Reading a Strand-and-Loop Site: Worked Substitutions in a Small Helical Binder

A tryptophan on an exposed strand, with an arginine close by, gives this site its character: a broad aromatic surface set among positive charges. It belongs to an M48 family peptidase from an unclassified Candidatus Bathyarchaeota, and the sequence used may be only one domain of the protein. M48 peptidases are zinc-dependent proteases.

Target sequence: MRIKNTSRYPNSDILRLVKFASKGTNSERVEMHVKNSKWAFAGRAWHDVGNSSIIKVDEQIDDLIVIRIGSPDKFPMTFKYPGLKRAPKYTVNNWKEAIVSLTAHELYHIKQRRTRKRASEIRAEIWAMKKLREYREIF

The binder is a minibinder of 88 residues, built from helices.

Starting binder: SEFKELVEAIKAGDKEAIRLLKKLLDTEELQDQHMKVSDNPDAELAYFAIEVAAEKNDVEGIVEAYNHLIEAVKKSKGGGPEFLKVLQ

Predicted starting complex, target first:
């Protein structure tokens, strides 16, 4: 995975957190941008971004992730995935946890795409929650 | 609009205008407007493309991505007209 960080957060911490969160998913041929947000956090992925996109990425990149992380004062934040009545609530305590959960969520969507499975926000959230629990057990 | 004025200055070779555009893109106003059209993947991609081109000081990239953003936002339903006022 190639990482470009223009956020307020340190590169060394971002790299360590992304490496942790990417375990169990394939991050080859993925480029990730980490940026500031005025909200707590958000993430999005684009697939099949080769040479033909509006964004000029290397032909060696298939998928692009953008993660936008809010300032420290936006945490802790408790949320439930919008539009899913039975989605669990969970709390993200700080920006490090946001990096872990968003990275895991978006990489799970890339896995769904690469293995030709139906995209599922609830499964991606379950995976992100699993990685967040693993993160909390170490720290 | 301030956004359009900065893009025109960038076309004319003003390197300081690129720095000012990067600051403008990070404002609450621009992020609020961008979020209102975020259900349009073409508009979101074009907005991100401006950010990347500005980081590279890529004048032609900025102008091209700006034009794509305008076209994509024109096709957006909810926040499109309001965002166009900010962009143009």
């Amino acid at each position: 995975m190639r990482i470009k960080n223009t956020s307020r957060y340190p590169n060394s911490d971002i790299l360590r957190l992304v490496k942790f969160a990417s375990k169990g998913t394939n991050s080859e041929r993925v480029e990730m941008h980490v940026k500031n947000s005025k909200w707590a956090f958000a993430g999005r992925a684009w697939h099949d971004v080769g040479n033909s996109s509006i964004i000029k990425v290397d032909e060696q990149i298939d998928d692009l992730i953008v993660i936008r992380i809010g300032s420290p004062d936006k945490f802790p934040m408790t949320f439930k995935y919008p539009g899913l009545k039975r989605a669990p609530k969970y709390t993200v305590n700080n920006w490090k946890e946001a990096i872990v959960s968003l990275t895991a969520h978006e990489l799970y969507h890339i896995k769904q795409r690469r293995t030709r499975k139906r995209a599922s926000e609830i499964r991606a959230e379950i995976w992100a929650m699993k990685k967040l629990r693993e993160y909390r057990e170490i720290f | 609009s301030e956004f359009k004025e900065l893009v025109e200055a960038i076309k004319a070779g003003d390197k300081e205008a690129i720095r000012l555009l990067k600051k403008l893109l990070d404002t609450e106003e621009l992020q609020d407007q961008h979020m209102k059209v975020s259900d349009n993947p073409d508009a979101e991609l074009a907005y991100f493309a401006i950010e990347v081109a500005a980081e590279k000081n890529d004048v032609e990239g900025i102008v091209e991505a700006y034009n794509h953003l305008i076209e994509a936002v024109k096709k957006s339903k909810g926040g499109g007209p309001e965002f166009l006022k900010v962009l143009q």

The tryptophan is the target's Trp46. Around it, target strands carry His33, Lys35, Arg44, Leu64, Val66 and Arg68, while target loops supply Lys38, Trp39, Ser53, Ile54 and Ile55. The binder's helix 4 covers most of this. Its Leu45 packs on Trp46 and Ile55, its Phe48 sits among His33, Lys35, Ile55, Leu64 and Val66, and its Glu44 and Glu51 form salt bridges with the target's Arg44 and Arg68. Structures and outcomes alike are computed, not measured: each verdict on binding is a prediction drawn from a modelled interface, and whether any of these designs really binds is unknown.

Each mutant below is compared with the current lead, the best design so far. The starting binder is the first lead.

What happens with Met35Lys and Phe48Tyr together? Binder Met35, on helix 3, packs on the target's Trp39. Binder Phe48 fills the greasy patch described above.

Prediction: affinity increases by a large margin, and this mutant becomes the current lead. Tyr48 keeps the packing of Phe48, adds Trp46 to it, and hydrogen-bonds to His33. Lys35 makes no steady contact. A likely reason is that tyrosine suits a patch that is part greasy and part polar, though the pair alone cannot show how the gain divides.

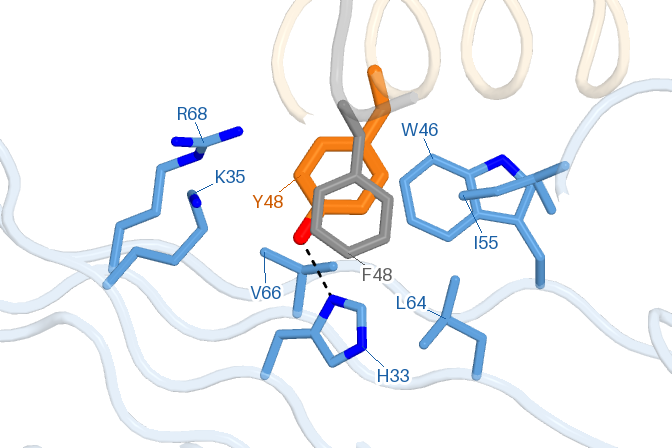
Phe48Tyr among the target's His33, Lys35, Trp46, Ile55, Leu64, Val66 and Arg68, with the old side chain gray, the new one orange and the target blue. These views use one predicted model apiece and draw its polar contacts as dashes; some don't hold up in repeat predictions, and the text doesn't count them.

What if Tyr48Phe is made alone, leaving binder Lys35 in place? Tyr48 holds the hydrogen bond to the target's His33 and packs on the residues around it.

Prediction: affinity decreases, and the lead stands. Phe48 still packs on His33, Lys35, Trp46, Ile55 and Val66, but the hydrogen bond and the contact with Leu64 are gone. Nearby, binder Glu28 replaces binder Asp26 as the salt-bridge partner of the target's Lys38. The lost polar contact probably matters, which suggests that Tyr48 supplied part of the earlier gain.

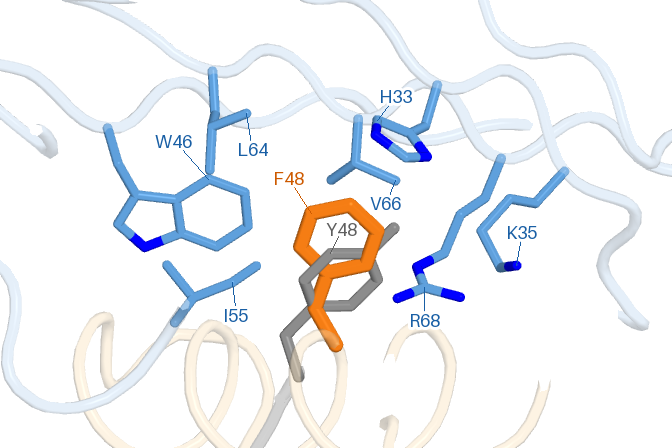
Tyr48Phe beside the target's His33, Lys35, Trp46, Ile55, Leu64, Val66 and Arg68.

How do Ser38Thr and His68Arg fare together? Binder Ser38, in a loop, only just reaches the target's Arg44. Binder His68, on helix 5, hydrogen-bonds to the backbone of Ser53 and packs on Ser53 and Ile54.

Prediction: affinity is essentially unchanged, so the lead stays. Arg68 keeps the hydrogen bond to the Ser53 backbone and the packing on Ile54, while Thr38 has no steady contact. Arginine, also polar, appears able to do much the same job as histidine here.

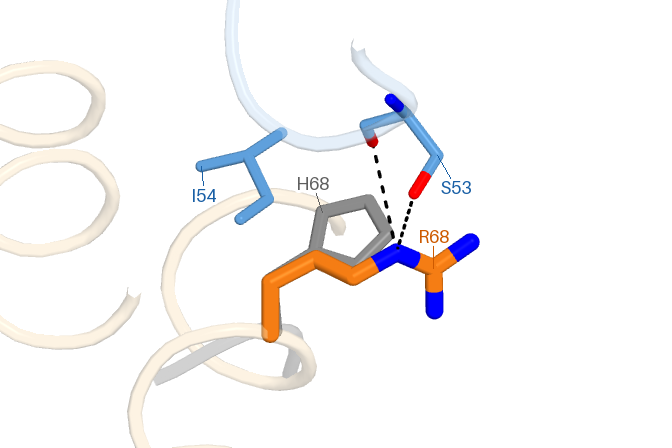
His68Arg next to the target's Ser53 and Ile54.

Tyr48Phe returns, now joined by Glu51Gln. Does the second substitution matter? Binder Glu51, on helix 4, forms salt bridges with the target's Lys35 and Arg68, and Tyr48 is placed as before.

Prediction: the pair is expected to hurt badly, and the lead is kept. The model does not settle on a reliable placement for this mutant, so there are no new contacts to read. Tyr48Phe alone cost less, so the deeper loss seems to come with Gln51, which has no charge to offer two positive residues.

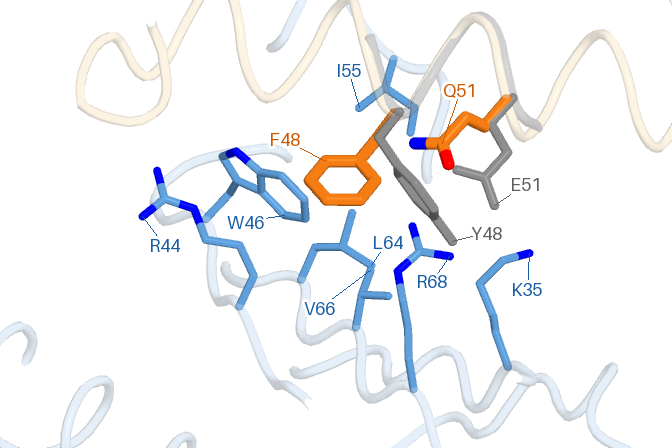
Tyr48Phe and Glu51Gln, laid onto the earlier design's pose, near the target's Lys35, Arg44, Trp46, Ile55, Leu64, Val66 and Arg68.

Can the acid at 51 be shortened? This mutant combines Glu51Asp with Ala46Val. Glu51 bridges the target's Lys35 and Arg68; binder Ala46 makes only a glancing contact with Ile54.

Prediction: affinity decreases sharply, and the lead is unchanged. Again no dependable placement emerges, so the contacts explain nothing directly. Aspartate keeps the charge on a shorter side chain, which may not serve both partners, but valine could share the blame.

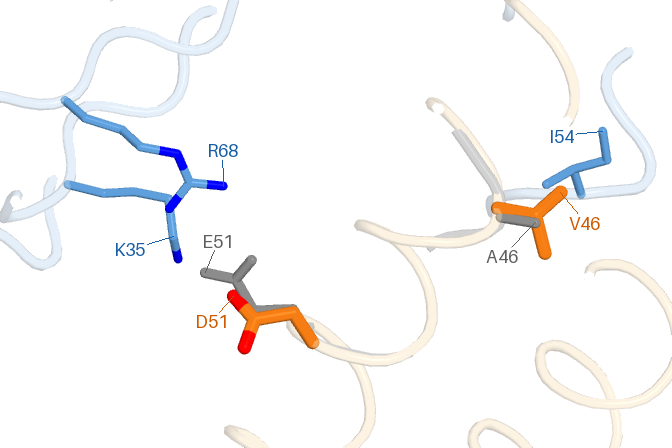
Glu51Asp and Ala46Val, laid onto the earlier design's pose, with the target's Lys35, Ile54 and Arg68.

What does a long, charged side chain do at position 46? Ala46Lys is tested alone, where alanine only brushes the target's Ile54.

Prediction: this substitution is expected to hurt, and the lead holds. Lys46 does pack on Ile54, but binder Asp42 loses its contact there, binder Ala49 loses Ile55, and binder His68 loses its hydrogen bond to the Ser53 backbone. Probably the larger side chain disturbs a closely fitted area.

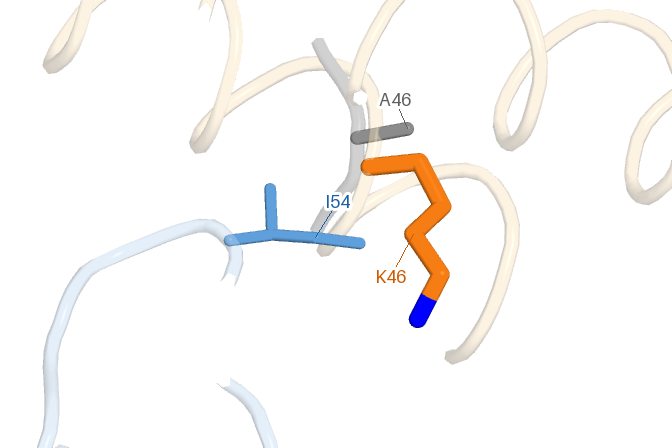
Ala46Lys against the target's Ile54.

Next come Asp26Tyr and Leu45Phe. Binder Asp26, on helix 2, packs on the target's Lys38 and forms a salt bridge with it. Binder Leu45 packs on Trp46, Ile54 and Ile55. Do larger aromatic groups serve better?

Prediction: a large drop in affinity, with no change of lead. Phe45 reaches more of the target, adding Val49 and Ser52, yet Tyr26 hardly meets Lys38 and the salt bridge is gone. Binder His68 also loses its contacts with Ser53. Losing a negative charge beside a lysine is one plausible cause, but the two substitutions cannot be separated.

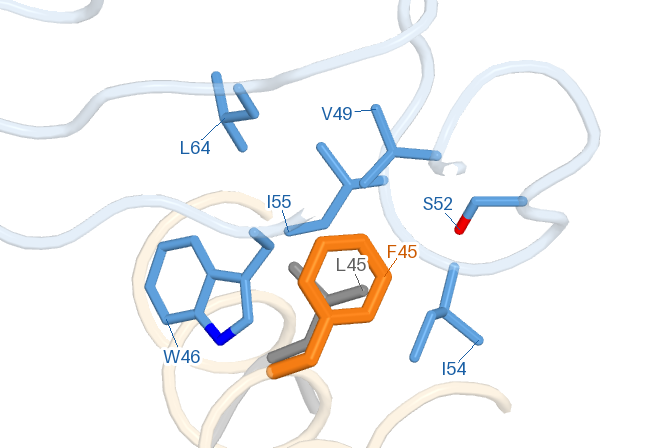
Leu45Phe near the target's Trp46, Val49, Ser52, Ile54, Ile55 and Leu64.

Do residues away from the interface matter? Glu2Lys, on helix 1, and Asn40Ser, in a loop, replace side chains with no steady contact to the target.

Prediction: affinity increases, and this mutant is the new lead. Neither Lys2 nor Ser40 touches the target steadily either. The contacts do not explain the gain, and nothing here tells which substitution brings it.

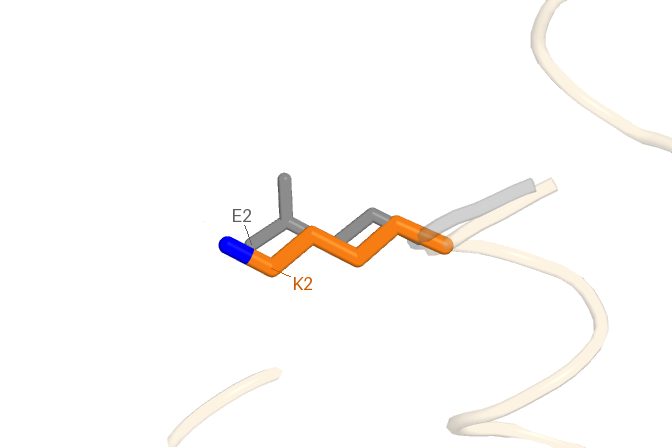
Glu2Lys, with no target residue close enough to be drawn.

What if the acid at 51 gives way to a greasy side chain? Glu51Leu is made alone, removing the partner of the target's Lys35 and Arg68.

Prediction: affinity decreases by a large margin, and the lead survives. The model offers no trustworthy placement for Leu51. With no other substitution present, the loss belongs to this one, and the likely reason is simple: leucine cannot pair with positive charges.

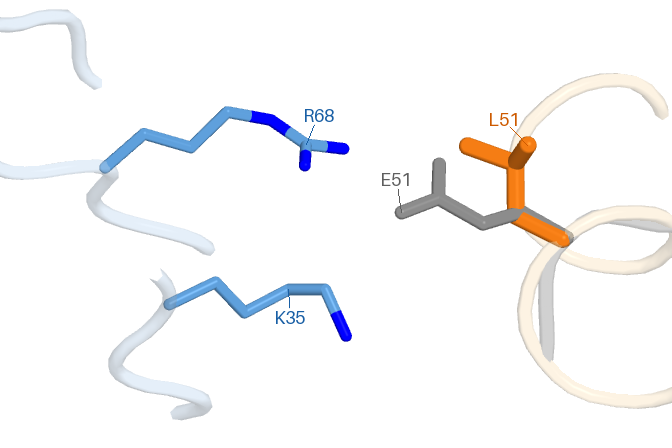
Glu51Leu, laid onto the earlier design's pose, beside the target's Lys35 and Arg68.

Consider Gln31Glu with Ala49Phe. Binder Gln31, on helix 3, lightly meets the target's Trp39, and binder Ala49 packs on Ile54 and Ile55. Is a new charge plus a bigger ring an advantage?

Prediction: the pair is expected to hurt severely, so the lead remains. Glu31 gains a salt bridge with the target's Lys38, and Phe49 packs on Ile55 and Val57. But binder Glu44 loses its packing on Trp46, binder Leu45 loses Ile54, and binder Tyr48 loses Ile55. The bulk of Phe49 is the likelier culprit, though the pairing leaves this open.

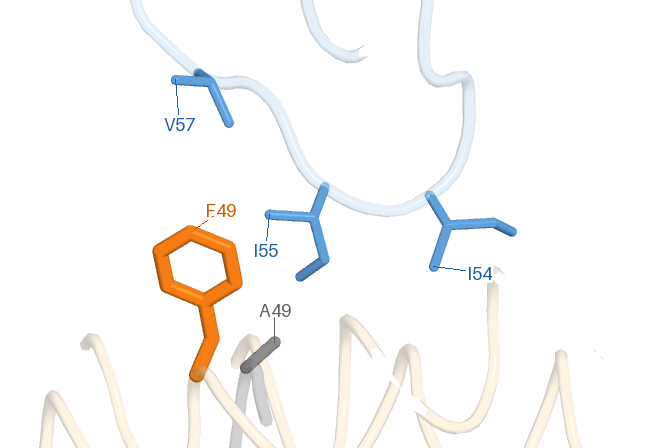
Ala49Phe with the target's Ile54, Ile55 and Val57.

Should a salt bridge be traded for an aromatic surface? In Glu44Trp, the old side chain packs on the target's Arg44 and Trp46 and forms a salt bridge with Arg44.

Prediction: affinity increases, and the lead passes to this mutant. Trp44 packs on the target's Arg44 without the salt bridge, and the backbone of binder Ser38 now hydrogen-bonds to that arginine. Binder Tyr48 loses its contact with Trp46. A broad aromatic side chain may cover the long arginine well enough to repay the lost charge pairing.

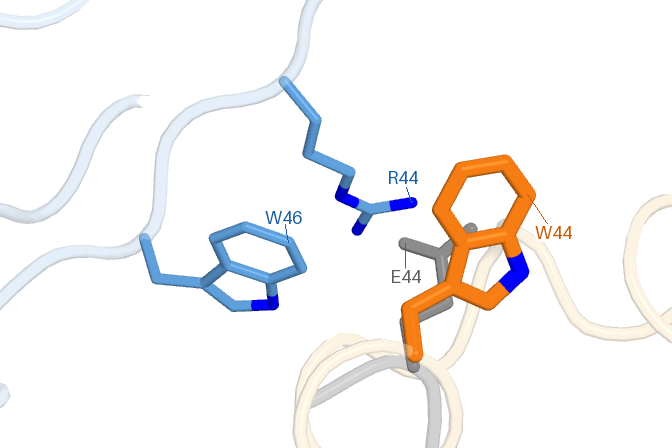
Glu44Trp at the target's Arg44 and Trp46.

Is histidine a better ring than tyrosine at position 48? Before Tyr48His, the tyrosine hydrogen-bonds to the target's His33 and packs on His33, Lys35, Ile55, Leu64 and Val66.

Prediction: this substitution is expected to help, and it sets a new lead. His48 hydrogen-bonds to both His33 and Lys35 and packs on them and Val66, giving up Ile55 and Leu64. Binder Gln31 gains a hydrogen bond to the Lys38 backbone, binder His34 packs on Arg68, and binder Glu55 loses a salt bridge with Lys35. The added polar contacts probably contribute.

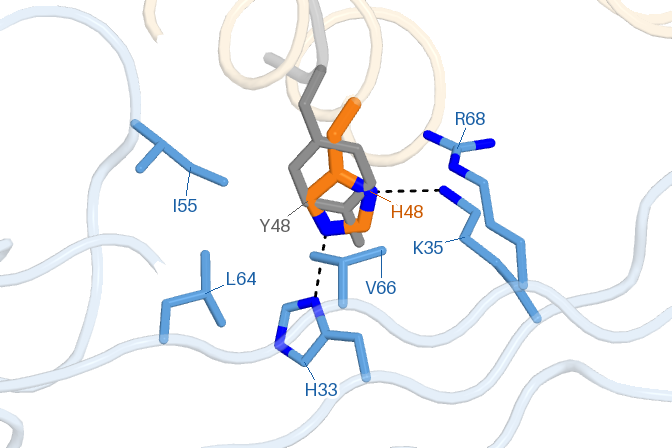
Tyr48His among the target's His33, Lys35, Ile55, Leu64, Val66 and Arg68.

Glu51Asp appears again, this time with Pro41Tyr. Binder Pro41 makes a backbone hydrogen bond to the target's Trp46, while Glu51 still bridges Lys35 and Arg68. Can a new aromatic contact offset a shorter acid?

Prediction: affinity falls steeply, and the lead keeps its place. Tyr41 retains the backbone hydrogen bond and packs on Arg44 and Trp46. Asp51, however, pairs only with Lys35, and binder His34 loses Arg68. The shorter acid is a reasonable suspect, but Tyr41 is not cleared.

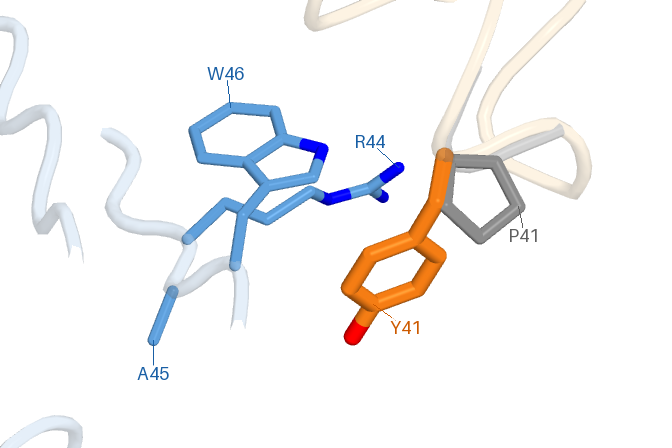
Pro41Tyr near the target's Arg44, Ala45 and Trp46.

With tryptophan now at 44, does position 48 still need a polar ring? His48Phe removes the hydrogen bonds to the target's His33 and Lys35.

Prediction: affinity holds steady, and the lead is not replaced. Phe48 packs on His33, Lys35 and Val66 and regains Ile55 and Leu64. Greasy contact seems to make up for the lost hydrogen bonds, so those bonds cannot be the whole story at this position.

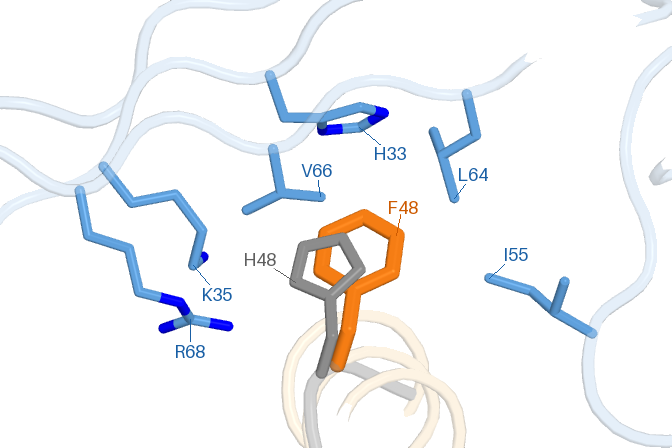
His48Phe beside the target's His33, Lys35, Ile55, Leu64, Val66 and Arg68.

Does the charge on binder Asp42 count? Asp42Asn swaps it for a neutral side chain of similar size, at a spot where the aspartate packs on the target's Ile54.

Prediction: no real change in affinity, and the lead stays put. Asn42 packs on Ile54 just as before. Isoleucine offers no charge to pair with, which may be why losing one costs so little.

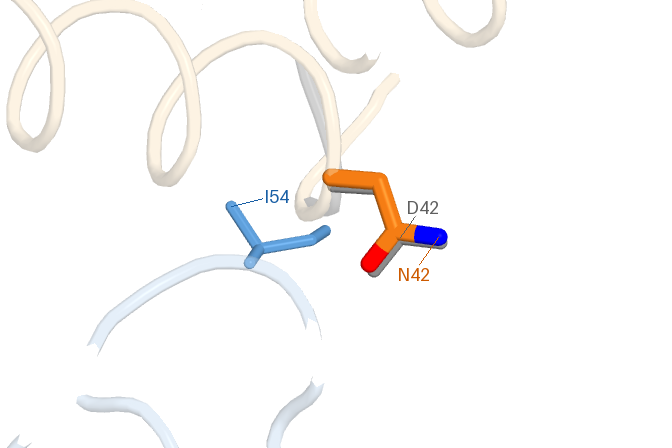
Asp42Asn against the target's Ile54.

Would an acid at 44 now beat the tryptophan? Trp44Asp removes a side chain that packs on the target's Trp39, Arg44 and Trp46.

Prediction: affinity decreases, and the lead is retained. Asp44 forms a salt bridge with Arg44 and still packs on Arg44 and Trp46, but contact with Trp39 is lost. So are binder Gln31's hydrogen bond to the Lys38 backbone and binder His34's packing on Arg68, while binder Lys56 comes near the target's Lys4, a like charge. The salt bridge evidently does not repay the lost aromatic surface.

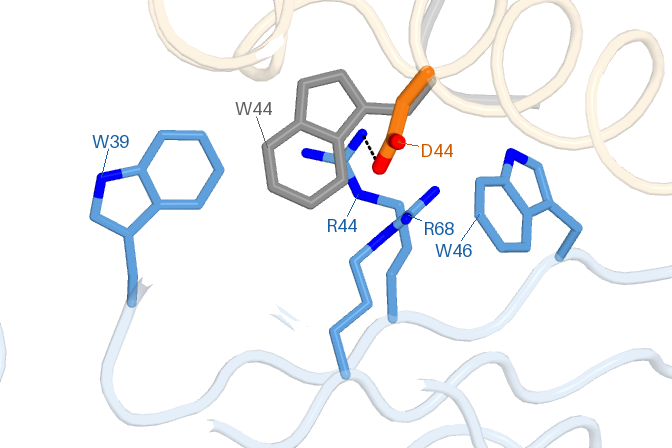
Trp44Asp near the target's Trp39, Arg44, Trp46 and Arg68.

The best design overall is therefore the Tyr48His mutant. Relative to the starting binder it carries Glu2Lys, Met35Lys, Asn40Ser, Glu44Trp and Phe48His, and its predicted affinity is far higher.

Final binder: SKFKELVEAIKAGDKEAIRLLKKLLDTEELQDQHKKVSDSPDAWLAYHAIEVAAEKNDVEGIVEAYNHLIEAVKKSKGGGPEFLKVLQ

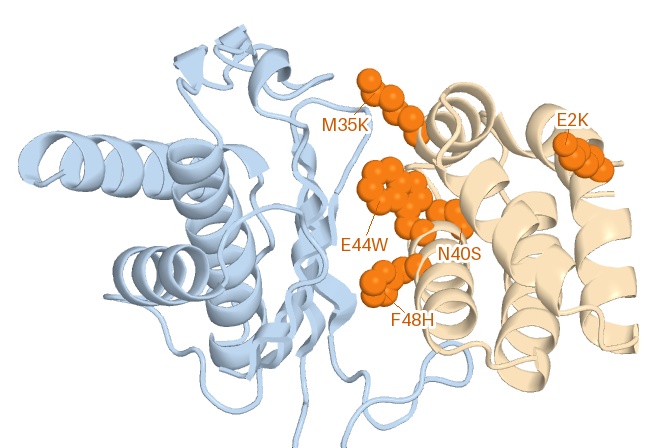
The whole final complex, target pale blue and binder pale orange, with the side chains that differ from the start as orange spheres.

What does this target want from a binder? The predictions favor a helix whose residues 44, 45, 48, 49 and 51 share the work. Position 51 wants glutamate, facing the target's Lys35 and Arg68: leucine alone is heavily penalized, glutamine deepens a loss, and aspartate fails in both pairings tried, though its own share is unproven. Position 44 favors tryptophan over either acid tried, even beside an arginine. Position 48 wants an aromatic ring. Tyrosine beats phenylalanine while glutamate is at 44; with tryptophan there, histidine beats tyrosine, yet phenylalanine matches histidine.

Near Ile54 and Ile55, the predictions favor leucine at 45 and small residues at 46 and 49. Lysine at 46 is expected to hurt by itself, whereas the cases against phenylalanine at 45 and 49 rest on paired substitutions. Position 42 accepts aspartate or asparagine, and 68 seems to accept histidine or arginine. Above all, the predictions advise against removing the negative charge that faces Lys35 and Arg68, and against assuming that a new contact pays for those it displaces. The gain from Glu2Lys with Asn40Ser remains unexplained, and Met35Lys was never tested by itself.